# Tuning an antibody Fv against a Streptomyces carboxymuconolactone decarboxylase

The starting design was an antibody Fv that sat across the N-terminal helix of a Streptomyces carboxymuconolactone decarboxylase and reached into the neighbouring loops. All structures and outcomes here were computed, and none was tested experimentally.

Target sequence: MDDNDWQRAARAVRAEVIGDDGGRTAPPGDPVPREYQDYLTAMAWGVWARGGPLSNRDRSLLVLAMTAANGRMDEFRIHLRASVNAGVTDDEVNELLYQITAYCGAPAGTAARSAIREVRAAREGA

Starting design: VH: QVQLQQSGPGLVKPSGTLSLTCAVSGASLGGIHRWSWVRQSPGRGLEWIGGIDHDGSTYYSPSLKSRVTMSVDQPKNQFSLHLTSVTAADTAVYYCARNVGGFDYWGQGTLVTVSS VL: DIQLTQSPSSLSVSVGDRVTITCRASQAISSALAWYQQKPGKAPKLLLYAASYLDSGVPSRFSGSGSGTDFTLTISSLQPEDFATYYCQHGLVRLFFGGGTKVEIK

Binder residues are marked HC (heavy chain) or LC (light chain), and unmarked residues belong to the target. Numbering runs sequentially along each chain, not by an antibody scheme.

At the start of the helix, HC Arg98 formed a salt bridge with Asp5, while HC Asp104 and LC Asp55 paired with Arg8. Further along, LC Tyr49 lay against Arg8 and Arg11, and LC Leu92 covered Ala12, Val13 and Glu16. To either side, CDR-H2 hydrogen-bonded to the backbone of Arg50 and Gly52, and CDR-L2 met the loop around Arg24.

## 1. LC Leu92Phe

In CDR-L3, LC Leu92 rested on Ala12, Val13 and Glu16, and its backbone hydrogen-bonded to Glu16. Next to the starting design, the Phe variant was predicted to bind about equally well.

The ring kept Ala12 and Val13, reached Ala49 and preserved the backbone bond. Contacts elsewhere were both gained and lost, apparently cancelling out, so leucine stayed.

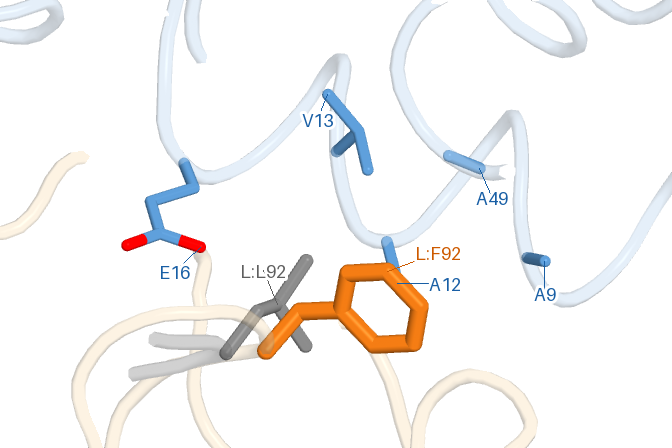
LC Leu92Phe beside Ala12, Val13, Glu16 and Ala49, with the old side chain gray, the new one orange and target residues blue. The close-ups each come from a single predicted structure, whose polar contacts are dashed; the discussion ignores those that don't recur across predictions.

## 2. LC Tyr53Trp

LC Tyr53 in CDR-L2 touched Arg11, Gly22 and Arg24, and hydrogen-bonded to the backbone of Gly22 and Arg24. Swapping in tryptophan gave a stronger predicted binder, which became the current lead.

Tryptophan stayed against both arginines and bonded to the Asp21 backbone instead. Its broader ring probably offered a better surface for arginine, whose flat, positive end stacks well on aromatics.

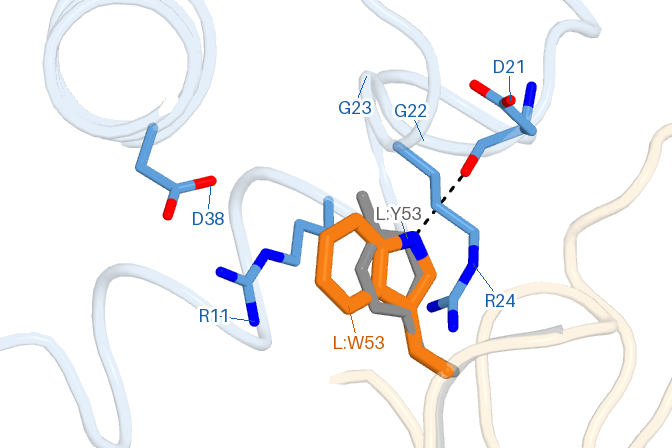
LC Tyr53Trp with Arg11 and the target loop from Asp21 to Arg24.

## 3. LC Ser52Ile

Next door, LC Ser52 only grazed Asp21 and Arg24. With the change to isoleucine, predicted binding was compromised.

Isoleucine settled against both residues and made a backbone hydrogen bond to Arg24, while HC Asp55 lost its packing with Gly52. A greasy branch among charged side chains may have cost more than the added contact repaid. Serine was kept.

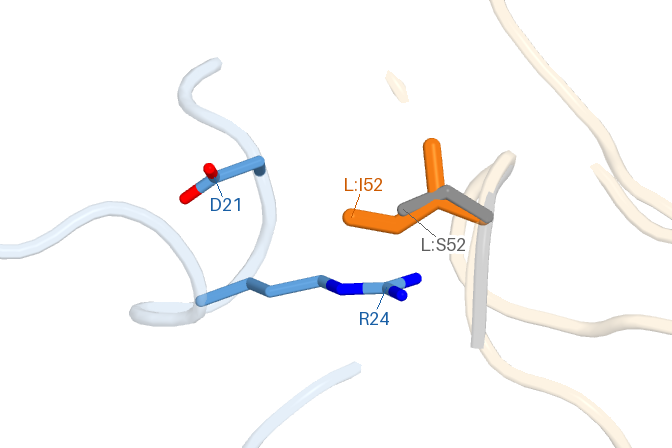
LC Ser52Ile near Asp21 and Arg24.

## 4. HC Val100Phe

HC Val100 in CDR-H3 sat on Asp5 and Ala9, with a backbone hydrogen bond to Arg8. Phenylalanine here left modelled binding about as it was.

The ring added Met1, Trp6 and Ala49, but HC Ile32 lost Asp5 and Ala49, and HC His33 lost its bond to Asp5. The larger residue seemed to gain at its neighbours' expense, and it was not adopted.

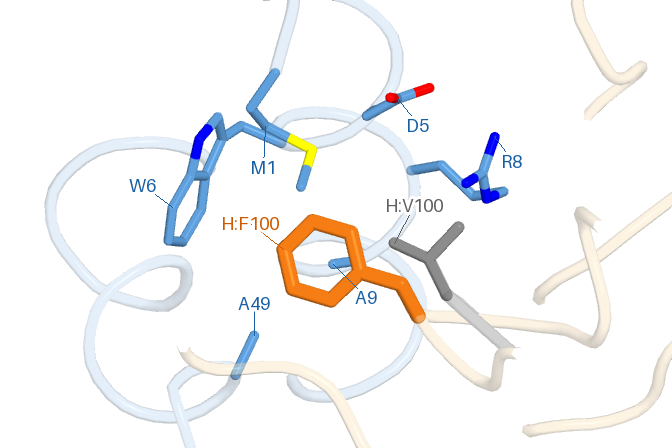
HC Val100Phe among Met1, Asp5, Trp6, Arg8, Ala9 and Ala49.

## 5. LC Leu92Lys

This variant put a positive charge where LC Leu92 met Ala12, Val13 and Glu16. In the presence of lysine, computed binding appeared essentially unaffected.

Lysine formed a salt bridge with Glu16 but gave up leucine's packing and backbone bond, probably an even trade. Together with the Phe variant, this suggested a tolerant position. The current lead stood.

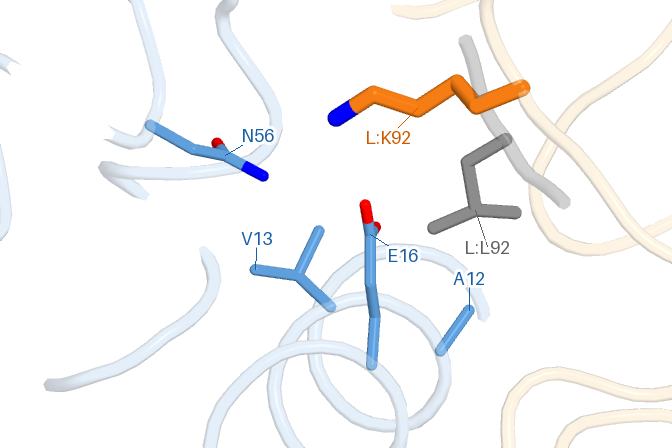
LC Leu92Lys with Ala12, Val13, Glu16 and Asn56.

## 6. HC Gly101Arg

HC Gly101 in CDR-H3 made only faint contact with Arg8 and Ala12. Compared with the current lead, the Arg variant was predicted to bind far worse and was dropped.

It could not be placed reliably on the target, so no new contacts could be read. Plausibly there was no room for a long side chain against the helix, particularly a positive one near Arg8.

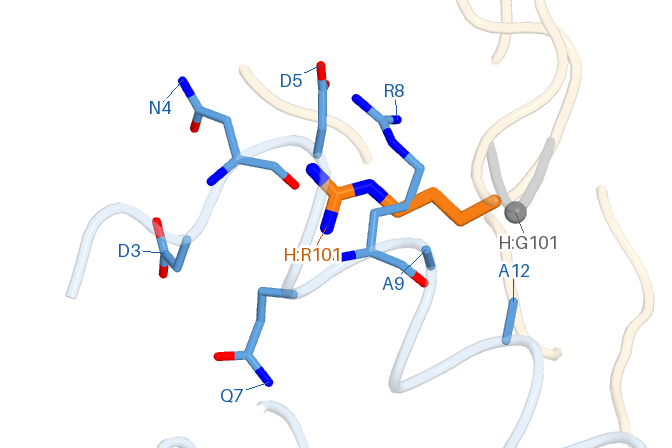
HC Gly101Arg laid onto the earlier design's pose, near Asp5, Arg8, Ala9 and Ala12.

## 7. LC Gly91Arg

LC Gly91 in CDR-L3 just brushed Glu16. Putting arginine there made for a weaker binder in the prediction, so glycine remained.

Arginine formed no salt bridge and still hardly reached Glu16. CDR-L1 gained hydrogen bonds to the target backbone, but LC Leu92 came off Ala12 and Val13, and HC Asp55 off Gly52. The added bulk may have shifted the interface without finding a charge partner in return.

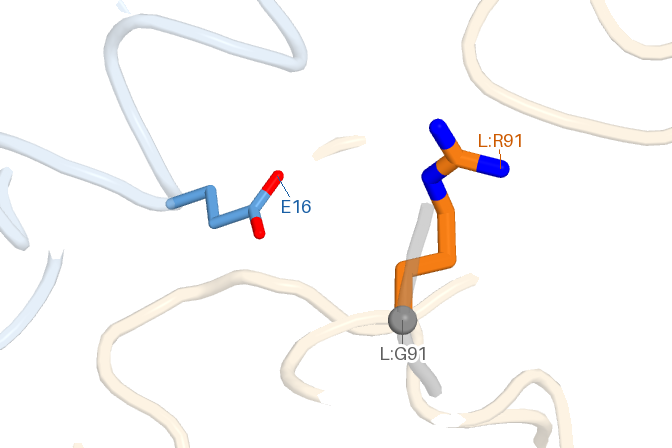
LC Gly91Arg beside Glu16.

## 8. LC Ala50Glu

LC Ala50 in CDR-L2 lay at the edge of contact with Arg11, Ala12, Ala15 and Asp21. Once it was changed to glutamate, expected binding was severely impaired, and the variant was set aside.

No dependable bound structure emerged. Although Arg11 was close, the carboxylate may have been crowded against the target's alanines and repelled by nearby acidic residues.

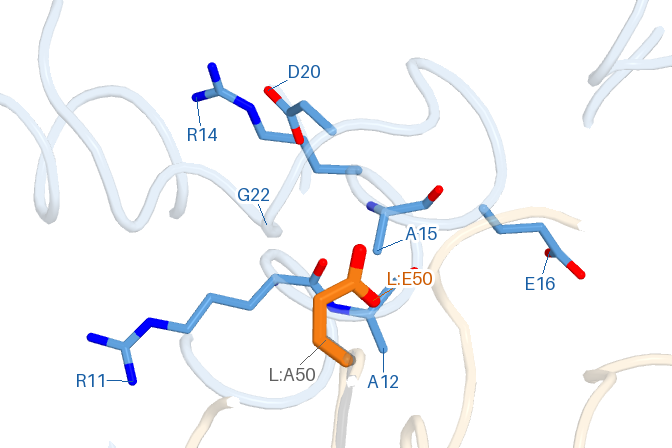
LC Ala50Glu laid onto the earlier design's pose, with Arg11, Ala12, Ala15, Glu16 and Asp20.

## 9. HC Ile32Leu

In the current lead, HC Ile32 of CDR-H1 touched Asp5, Trp6, Ala49 and Arg50. Leucine at this position left predicted binding roughly as it was and was not carried forward.

It held Trp6, Ala49 and Arg50 while releasing Asp5. This patch apparently accepted a medium hydrophobic side chain with either branching pattern.

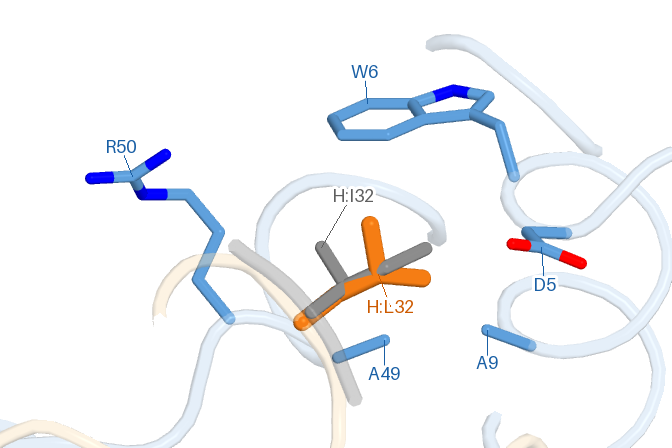
HC Ile32Leu among Asp5, Trp6, Ala9, Ala49 and Arg50.

## 10. LC Ser30Thr

LC Ser30 in CDR-L1 leaned on Glu16. With threonine in its place, modelled binding appeared enhanced, and this variant became the current lead.

Threonine retained Glu16 and also reached Gly19 and Asn85. Its extra methyl group probably filled a small gap while the hydroxyl kept the position polar.

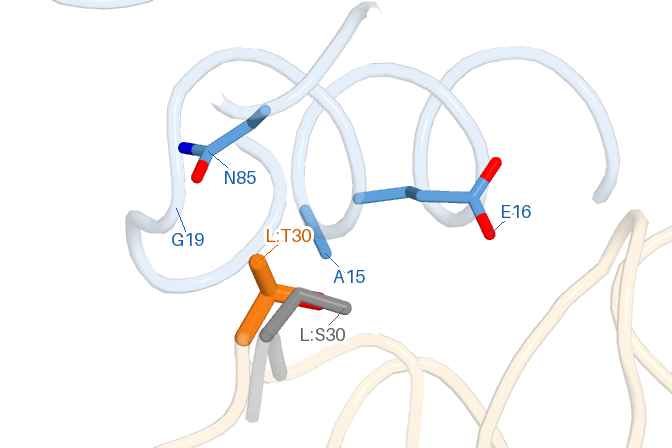
LC Ser30Thr with Ala15, Glu16, Gly19 and Asn85.

## 11. LC Tyr49Asp

The framework residue LC Tyr49 lay against Arg8 and Arg11 and hydrogen-bonded to Arg11. Set beside the current lead, the Asp variant was predicted to bind much more weakly, so tyrosine stayed.

Its position on the target was too uncertain to interpret. An acid facing arginines looks attractive, but aspartate was probably too short to replace the ring's surface and the hydroxyl's reach.

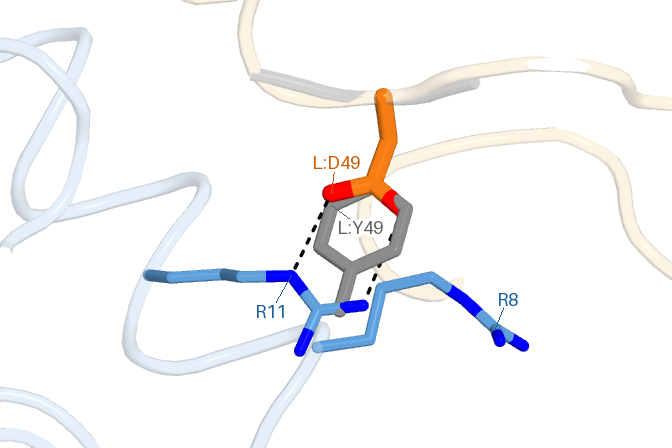
LC Tyr49Asp laid onto the earlier design's pose, beside Arg8 and Arg11.

## 12. HC Asp55Leu

HC Asp55 in CDR-H2 only skimmed Gly52 and Pro53 at this stage. Swapping in leucine produced about as good a predicted binder, and the current lead was kept.

Leucine made the same glancing contact, and HC Ile32 picked up Met1. The position was probably too peripheral for the loss of charge to matter.

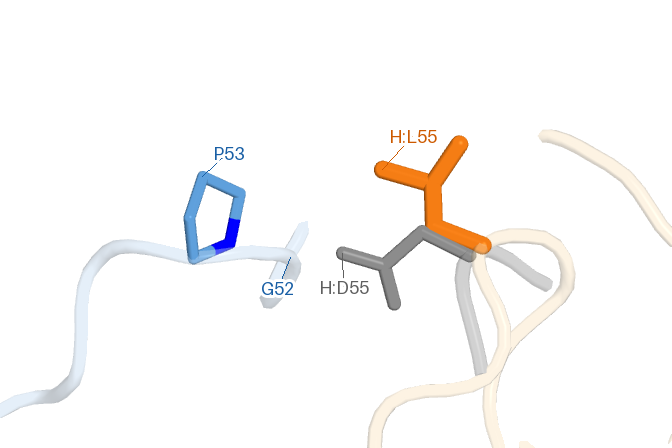
HC Asp55Leu near Gly52 and Pro53.

## 13. HC Arg98Tyr

HC Arg98 in CDR-H3 formed a salt bridge with Asp5, though it also sat near the like-charged Arg8. When it became tyrosine, computed binding was badly compromised, and the change was discarded.

Tyrosine scarcely reached Asp5. HC Ile32 and HC His33 also lost their hold on that residue, and HC Asp53 lost its bond to Gly52. The salt bridge likely helped seat the heavy chain as a whole.

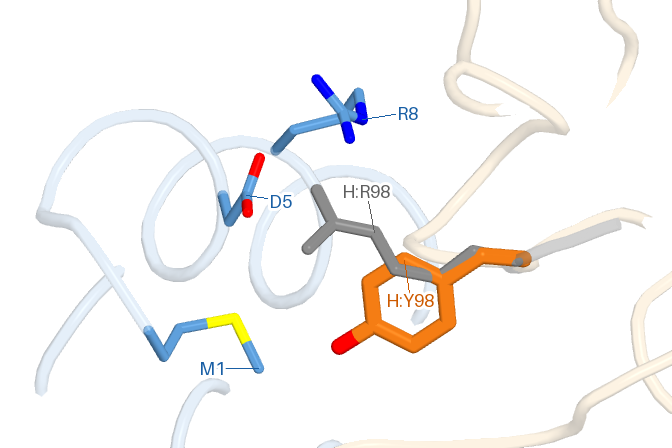
HC Arg98Tyr with Met1, Asp5 and Arg8.

## 14. LC Asp55Tyr

LC Asp55 in CDR-L2 formed a salt bridge with Arg8. Tyrosine there strengthened predicted binding and was kept.

The ring lay against Arg8, HC Val100 gained packing on the same residue, and LC Ser52 gained hydrogen bonds to Arg24. Since HC Asp104 still paired with Arg8, an aromatic surface was probably worth more than another acid.

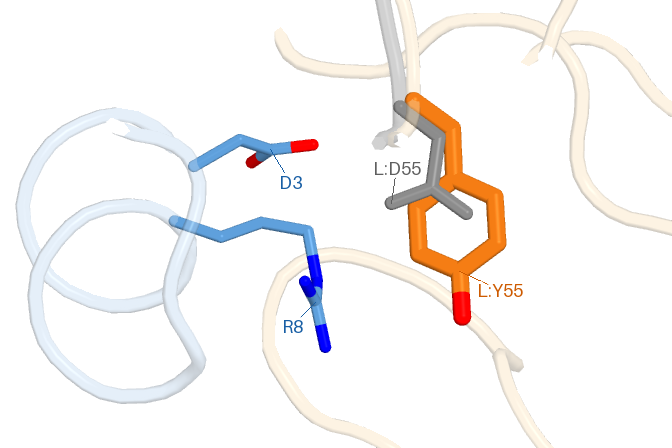
LC Asp55Tyr beside Asp3 and Arg8.

## The resulting design and what the target wants

The best design carried LC Ser30Thr, LC Tyr53Trp and LC Asp55Tyr. It was predicted to bind far better than the start, with moderate confidence in the modelled interface.

Final design: VH: QVQLQQSGPGLVKPSGTLSLTCAVSGASLGGIHRWSWVRQSPGRGLEWIGGIDHDGSTYYSPSLKSRVTMSVDQPKNQFSLHLTSVTAADTAVYYCARNVGGFDYWGQGTLVTVSS VL: DIQLTQSPSSLSVSVGDRVTITCRASQAITSALAWYQQKPGKAPKLLLYAASWLYSGVPSRFSGSGSGTDFTLTISSLQPEDFATYYCQHGLVRLFFGGGTKVEIK

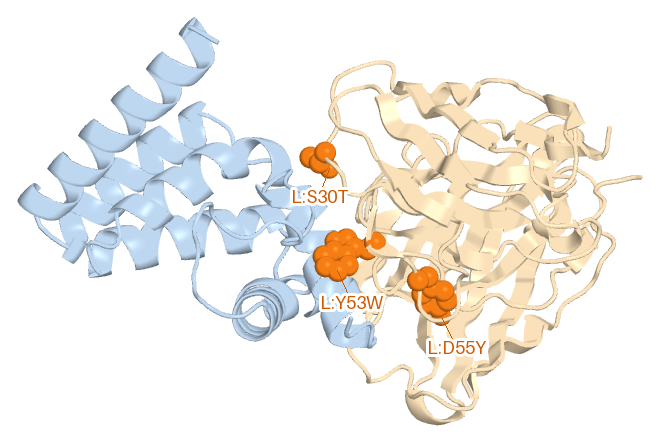
The whole final complex, with the target pale blue, the binder pale orange and the side chains that differ from the start as orange spheres.

The predictions favored aromatic side chains against the target's arginines: tyrosine at LC 49 and LC 55 and tryptophan at LC 53, together covering Arg8, Arg11 and Arg24. They also favored keeping HC Arg98 paired with Asp5 and placing threonine at LC 30 beside Glu16. The HC Asp104 salt bridge to Arg8 remained, though that position was never varied. LC 92, HC 32, HC 55 and HC 100 tolerated the replacements tried, without gain.

The predictions argued against removing the LC Tyr49 ring, or replacing the polar LC Ser52 with a branched hydrophobe. They favored leaving HC Gly101, LC Gly91 and LC Ala50 small, since long charged side chains fared worse there even with an opposite charge nearby.